The target is an AsnC family transcriptional regulator from Bacteroidota.

Target sequence: MKLDLTDLRILNALQQNGKLTMKELAASMGLSITPVYERIKYLEKQKYIKKYVALVDRKKIGKEILAFASVTLTSHQRPMIEQFEKEVLPLKEVMECYHMAGVMDYLLKVCVDDMDAYQKFVVNKLAVMENIAQVHSWFILDDIKTDTAVPIHIPD

Starting minibinder sequence: GREVITVAGVDITPEQLDAFWAEAKRVRDRYLRENNGRVRVELSLTRTRDPASGRPRHEWKVVIEPNPRAPPR

Backbone model:
């Protein structure tokens, strides 16, 4: 089913503030609470809304290092790909892992306390994997924009 | 100037790795002081096959250089 403008406005509002109450959403849309509630339940059931999470300021909790690590595997055979993915999934330091088209096989977003922790992560968690041929790291100086919202255009 | 710190071999010892990391830290800290915090750091691990022995050869490399034209924030 296609989403209508009200559904898109709900998605957009919740992407900016997931703690909005049904009352606040309904008021902003000129609707009563019941139709807003029913739309949200539909959006959740159909997985247009995947989950609700809090976003944490990493530097305030001492996570000073954010880095991208490019990974190239020794082989692109299916068992090697499956093994790498199985081994990377439980790594708590890895926030994101993308299978890439191009010169690298995977791009990891890694978050740790400091450079010493990053060194230990690469040595103890990545370099121990036999199927890795290369790791190359880039360190993020500043988080200029880290918007989690999917762009949704809503006409005036 | 650019400065490169490298340790490479088939059997890199823990002492060699510790010395590599200590040197990389010393150079990075010096570059940070000399360049008002405007530096670029790159870290890589490359694993190849040693042609003489056929065993895995590892290369750890850190590149540190001034970044005087860092992008605006």
């Amino acid at each position: 089913m296609k989403l209508d403008l009200t559904d898109l406005r709900i998605l957009n509002a919740l992407q900016q503030n997931g703690k909005l109450t049904m009352k606040e959403l309904a008021a902003s849309m000129g609707l009563s609470i019941t139709p807003v509630y029913e739309r949200i339940k539909y959006l959740e059931k159909q997985k247009y809304i995947k989950k609700y999470v809090a976003l944490v300021d990493r530097k305030k909790i001492g996570k000073e290092i954010l880095a991208f690590a490019s990974v190239t595997l020794t082989s692109h055979q299916r068992p090697m790909i499956e093994q790498f993915e199985k081994e990377v999934l439980p790594l708590k330091e890895v926030m994101e892992c993308y299978h890439m088209a191009g010169v690298m096989d995977y791009l990891l977003k890694v978050c740790v306390d400091d450079m010493d922790a990053y060194q230990k992560f690469v040595v103890n968690k990545l370099a121990v994997m036999e199927n890795i041929a290369q790791v190359h790291s880039w360190f993020i100086l500043d988080d200029i924009k880290t918007d989690t919202a999917v762009p949704i255009h809503i006409p005036d | 100037g650019r400065e490169v710190i490298t340790v490479a071999g088939v059997d890199i010892t823990p002492e060699q790795l510790d010395a590599f990391w200590a040197e990389a830290k010393r150079v990075r800290d010096r570059y940070l002081r000399e360049n008002n915090g405007r530096v670029r750091v790159e870290l890589s691990l490359t694993r190849t096959r040693d042609p003489a022995s056929g065993r895995p050869r590892h290369e750890w490399k850190v590149v540190i250089e001034p970044n005087p034209r860092a992008p605006p924030r």

All structures and binding effects described here are computed rather than measured.

## Variant 1: E42Y/R47I

In the starting binder, E42 grazes target H136 and S137. Binder R47 hydrogen-bonds to the target backbone at A127, M129 and I132, and pairs its main chain with A133. The predicted verdict on E42Y/R47I is a loss, so the start remains the working design. No reliable pose emerges. Isoleucine cannot supply arginine's side-chain hydrogen bonds, a plausible cause, although E42Y may contribute.

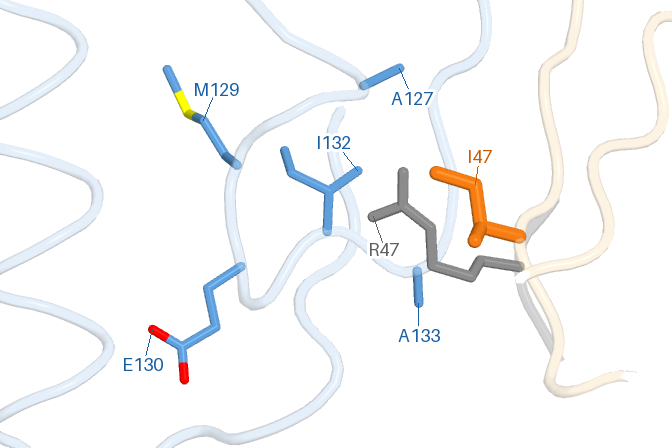
R47I is shown near target A127, M129, E130, I132 and A133, with the old side chain gray, the new one orange and target residues blue. In every panel, a dashed line is a polar contact in that particular model; the text follows the consensus of the predictions, so the two can differ.

## Variant 2: R28H/R47P

This variant replaces binder R47 along with R28, a helix residue that brushes target M115. The prediction marks it as probably a worse binder, and its placement is uncertain. Proline lacks both arginine's side-chain donors and a backbone NH, so it may also disturb strand pairing.

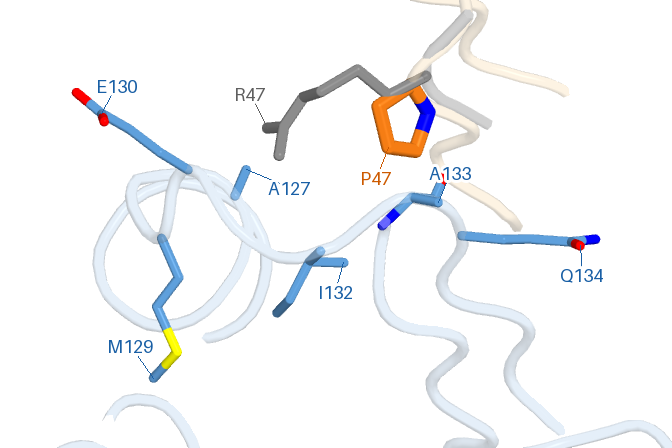
R47P is laid onto the earlier design's pose, near target A127, M129, E130 and I132 to Q134.

## Variant 3: W60Y

W60, on the binder's third strand, rests against target V122, V123 and A127. W60Y is predicted to preserve affinity and is not retained. The smaller ring keeps only V123, while binder L45 gains contact with target V135, which may compensate.

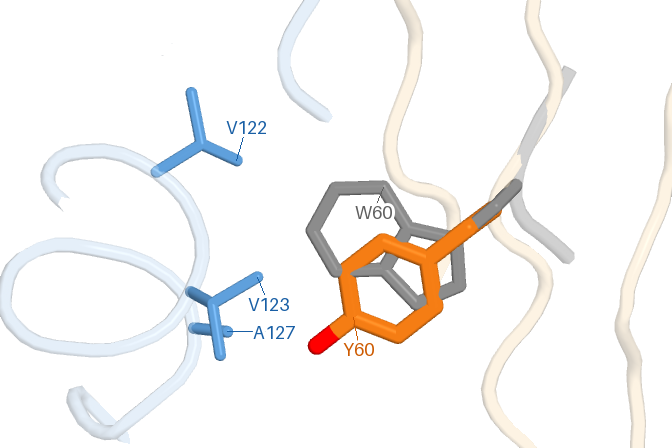
W60Y is shown with target V122, V123 and A127.

## Variant 4: R28Y/W60F

Here the binder gives up R28, at the edge of target M115, and W60, which covers target V122, V123 and A127. The computed verdict is neutral, and the working design stands. Y28 makes no stable target contact and F60 keeps only V123. Elsewhere, binder W21 gains a hydrogen bond to target Q119 and binder L45 meets target V135. Position 60 appears to tolerate different aromatic rings.

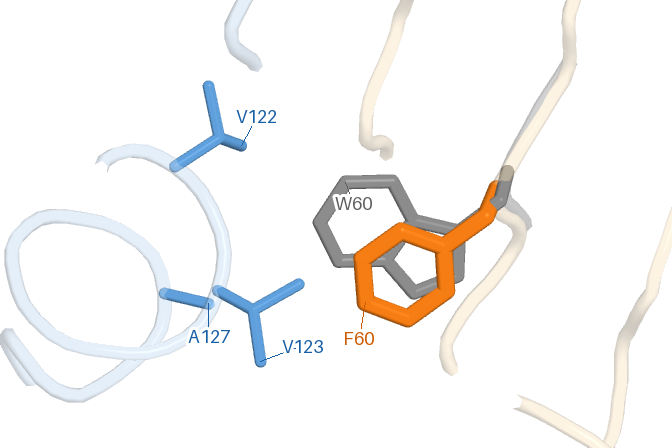
W60F is shown with target V122, V123 and A127.

## Variant 5: S44I/L45Y

On the binder's second strand, S44 touches target H136, while L45 touches target A127 and pairs with the V135 backbone. S44I/L45Y is modelled as a far better binder and becomes the working design. I44 adds contact with target Q134, and Y45 adds packing against I132 and V135. Binder R47 gains a hydrogen bond to the target E130 backbone but loses its packing on A133. The larger side chains probably cover the target strand and adjoining loop more fully.

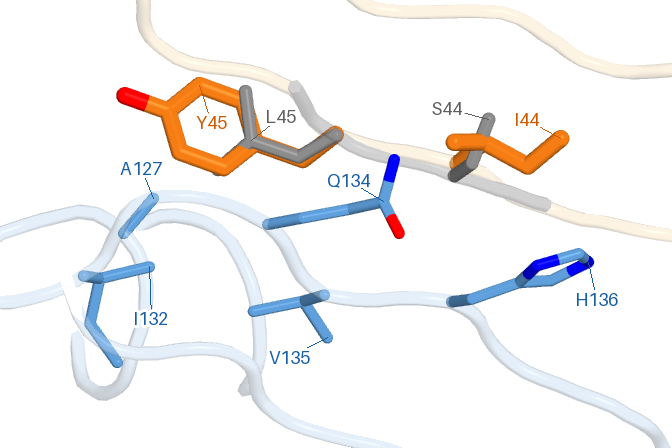
S44I and L45Y are shown with target A127, I132, Q134, V135 and H136.

## Variant 6: I44M/T46I

Binder I44 lies against target Q134 and H136, while T46 only skims A133 and Q134. I44M/T46I is predicted to lower affinity and is set aside. M44 keeps H136 alone, and I46 takes up Q134. Losing a β-branched residue at 44, a shape that suits strands, may matter, but the mutations are not separated.

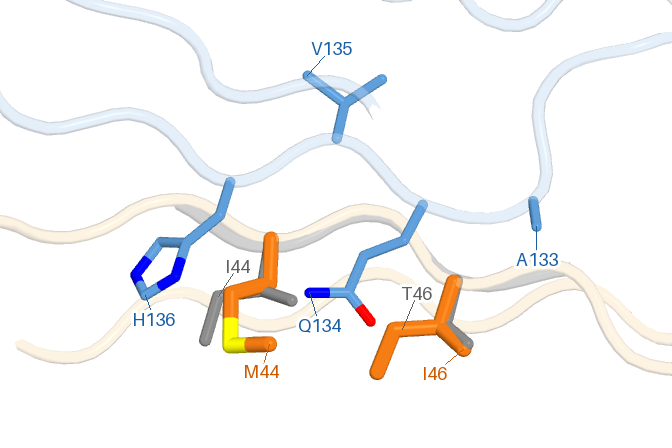
I44M and T46I are shown with target A133 to H136.

## Variant 7: W21N/R47V

Binder W21 sits against Q119 and V123 of the target helix, and R47 hydrogen-bonds along the target loop. The predicted verdict on W21N/R47V is a large loss. No dependable pose is obtained. Removing an aromatic surface and the loop-binding side chain together probably weakens both regions.

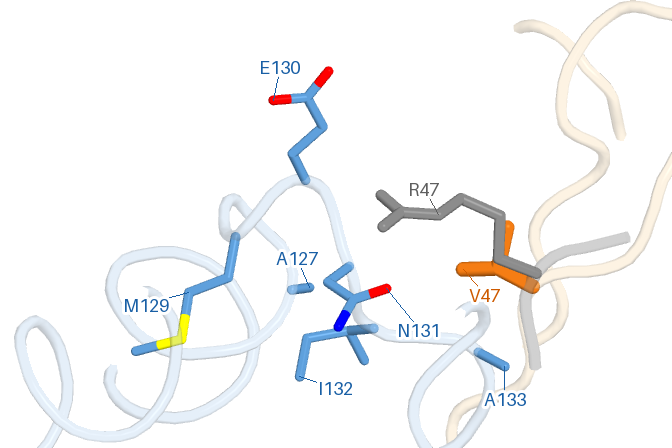
R47V is shown with target A127 and M129 to A133.

## Variant 8: E42Y/Y45N

In the working design, E42 hydrogen-bonds to target H136 and touches W138, while Y45 covers target A127, I132 and V135. E42Y/Y45N is expected to be a far worse binder. Its position is unresolved, so new contacts cannot be assigned. Asparagine is probably too small and polar for the hydrophobic patch, and losing the glutamate may add to the cost.

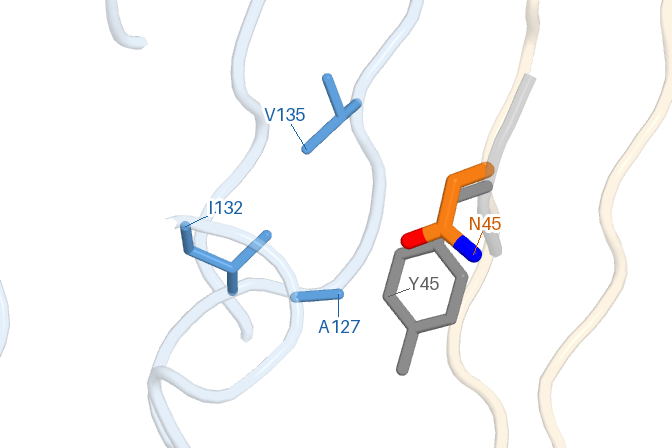
Y45N is shown with target A127, I132 and V135.

## Variant 9: W21F

This mutation alters only the binder ring facing target Q119 and V123. W21F is predicted to enhance affinity and joins the working design. F21 keeps both contacts, and binder L43 now reaches target V122. The smaller ring may let neighboring side chains settle closer to the target helix.

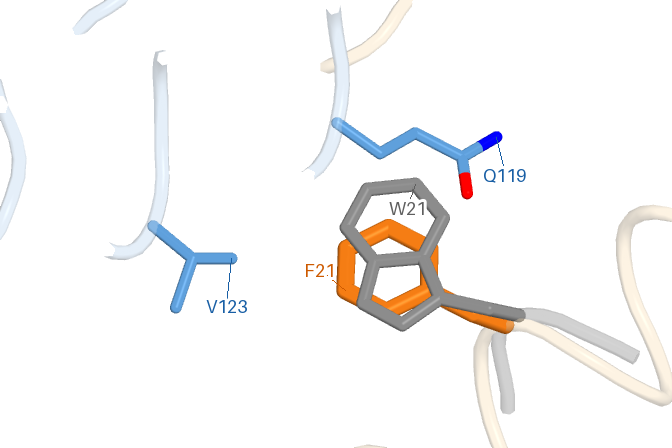
W21F is shown with target Q119 and V123.

## Variant 10: K25N/L43I

Binder K25, on the helix, has no persistent target contact, while L43 touches target Y118 and V122 and pairs with the S137 backbone. The computed verdict is a gain, and both mutations are carried forward. N25 hydrogen-bonds to target Q119, and I43 exchanges V122 for F139 while keeping its other contacts. The new polar bond, the shifted packing or both could be responsible.

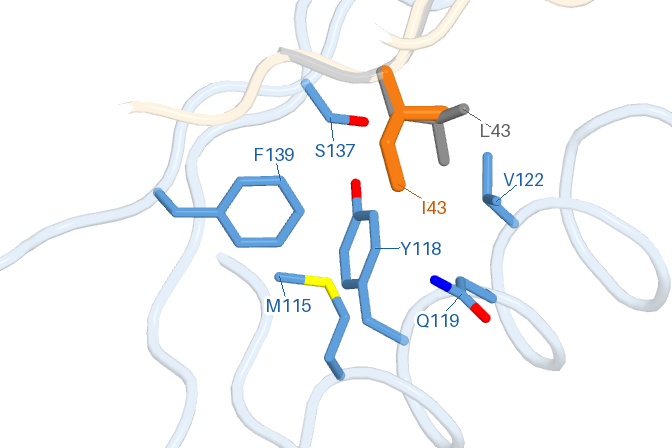
L43I is shown with target M115, Y118, Q119, V122, S137 and F139.

## Variant 11: R40H

R40, on the binder's second strand, makes no lasting contact with the target. R40H is modelled as probably a neutral change and is not kept. H40 only brushes target W138, suggesting that this position is peripheral.

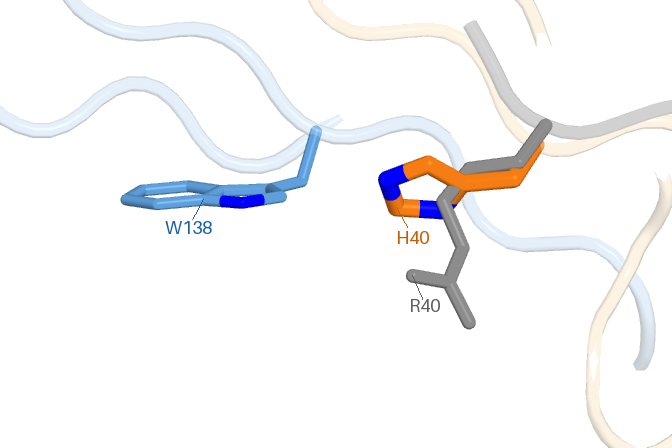
R40H is shown with target W138.

## Variant 12: V41M/E42W

Binder V41 rests on target F139, and E42 hydrogen-bonds to target H136 while touching W138. V41M/E42W is predicted to lower affinity. M41 adds contact with target M115, and W42 keeps W138 but lacks the H136 bond. The added bulk apparently does not repay the lost polar interaction.

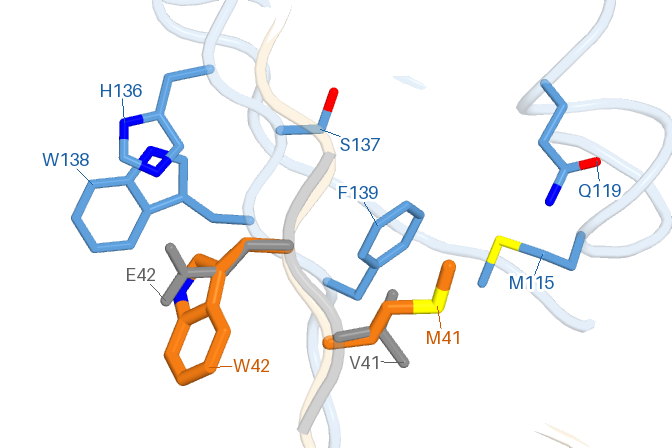
V41M and E42W are shown with target M115, Q119 and H136 to F139.

## Variant 13: I43L/Y45L

The starting leucines return in place of binder I43, which touches target Y118 and F139, and Y45, which covers target A127, I132 and V135. The predicted verdict is a loss. L43 trades F139 for V122, L45 misses I132, and binder R47 loses its bond to the target E130 backbone. Strand pairing persists, so side-chain fit probably explains the difference.

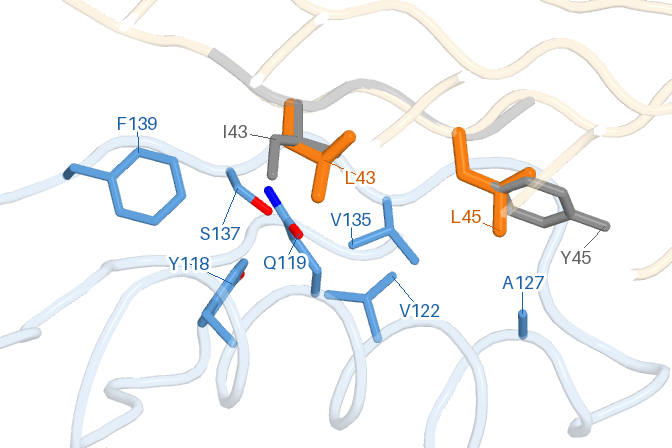
I43L and Y45L are shown with target Y118, Q119, V122, A127, V135, S137 and F139.

## Variant 14: F21Y/R47I

Binder F21 contacts target Q119 and V123, while R47 bonds to the target backbone at A127, M129, E130 and I132. F21Y/R47I is expected to bind far more weakly. Y21 keeps the helix contacts, but I47 retains only the main-chain pairing with target A133. The lost loop bonds are the likelier cause, though an effect of Y21 is not excluded.

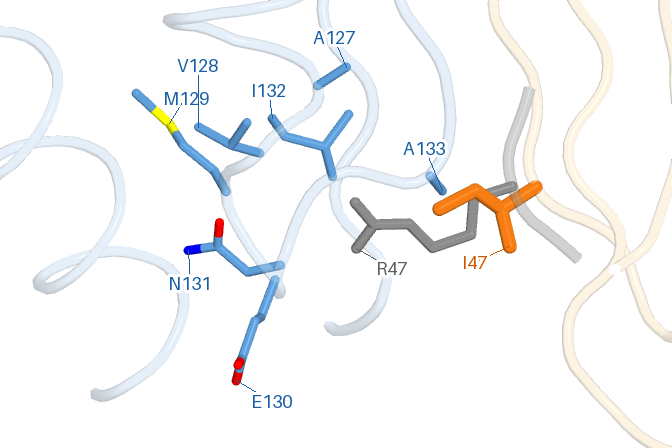
R47I is shown with target A127 to A133.

## Variant 15: E42K

This mutation reverses the charge of binder E42, which bonds to target H136 and lies against W138. E42K is predicted to lower affinity. K42 keeps W138 but loses the hydrogen bond. Binder I44 also loses target Q134, and R47 its bond to target I132. A hydrogen-bond acceptor seems preferred here, consistent with the variants carrying Y42 or W42.

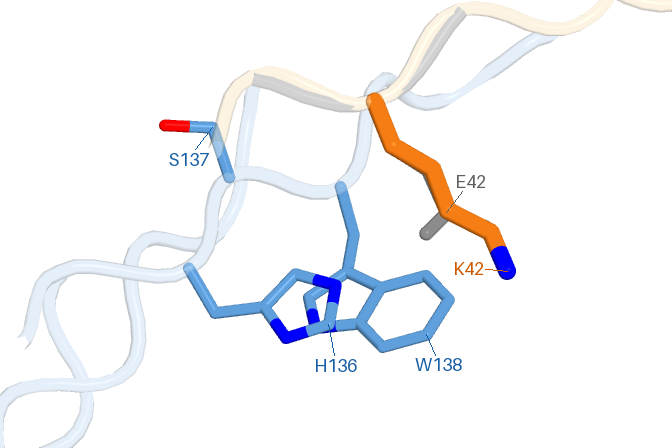
E42K is shown with target H136, S137 and W138.

## Variant 16: I43K

Binder I43 sits against the rings of target Y118 and F139. The computed verdict on I43K is a large loss. K43 keeps F139 but leaves Y118, touching target M115 and hydrogen-bonding to Q119. Binder N25 loses its own bond to Q119, and binder R28 its contact with M115. A charge probably suits this hydrophobic site poorly and unsettles its neighbors.

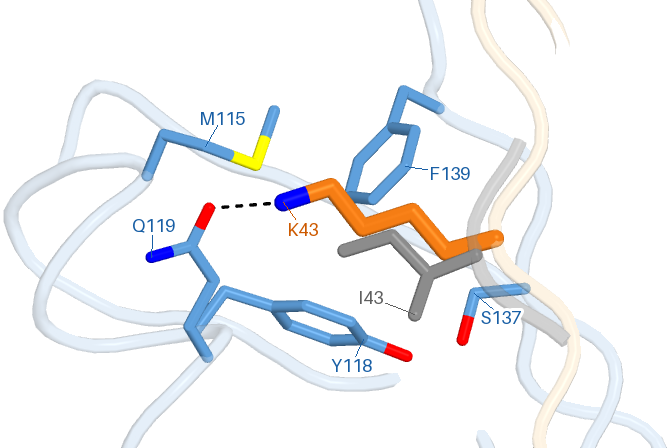
I43K is shown with target M115, Y118, Q119, S137 and F139.

## Final design and target preferences

The best design of the series carries W21F/K25N/L43I/S44I/L45Y. It is predicted to bind far better than the start, with a confidently modelled interface.

Final sequence: GREVITVAGVDITPEQLDAFFAEANRVRDRYLRENNGRVRVEIIYTRTRDPASGRPRHEWKVVIEPNPRAPPR

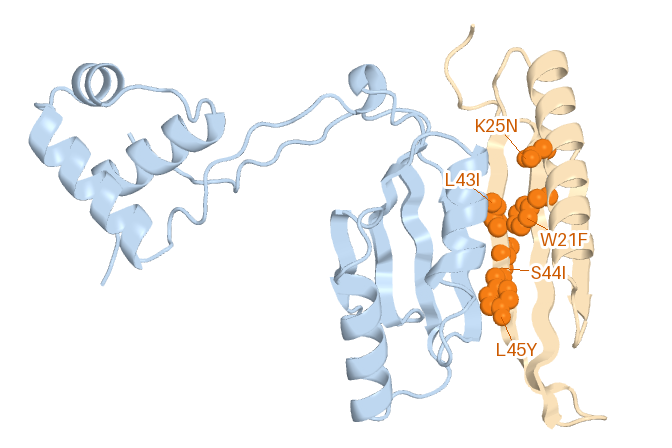
The final complex is shown with the target pale blue, the binder pale orange and side chains that differ from the start as orange spheres.

The predictions favor a binder strand whose positions 43, 45 and 47 pair with the target backbone at S137, V135 and A133. Along it, they favor a hydrophobic residue such as isoleucine at 43, against target Y118 and F139, and the combination of I44 and Y45, spanning the target strand and loop. Polar anchors flank this core: binder E42 bonds to target H136, and binder R47 to the target loop backbone.

On the binder helix, phenylalanine is preferred to tryptophan at 21, facing target Q119 and V123. Binder N25 also bonds to Q119, though its benefit is seen only together with I43. Binder position 60 accepts each aromatic residue tried, and position 40 accepts arginine or histidine.

The predictions disfavor lysine at 42 and especially at 43. Every variant replacing E42, Y45 or R47 also fares worse, although Y45 and R47 are only ever replaced alongside another mutation.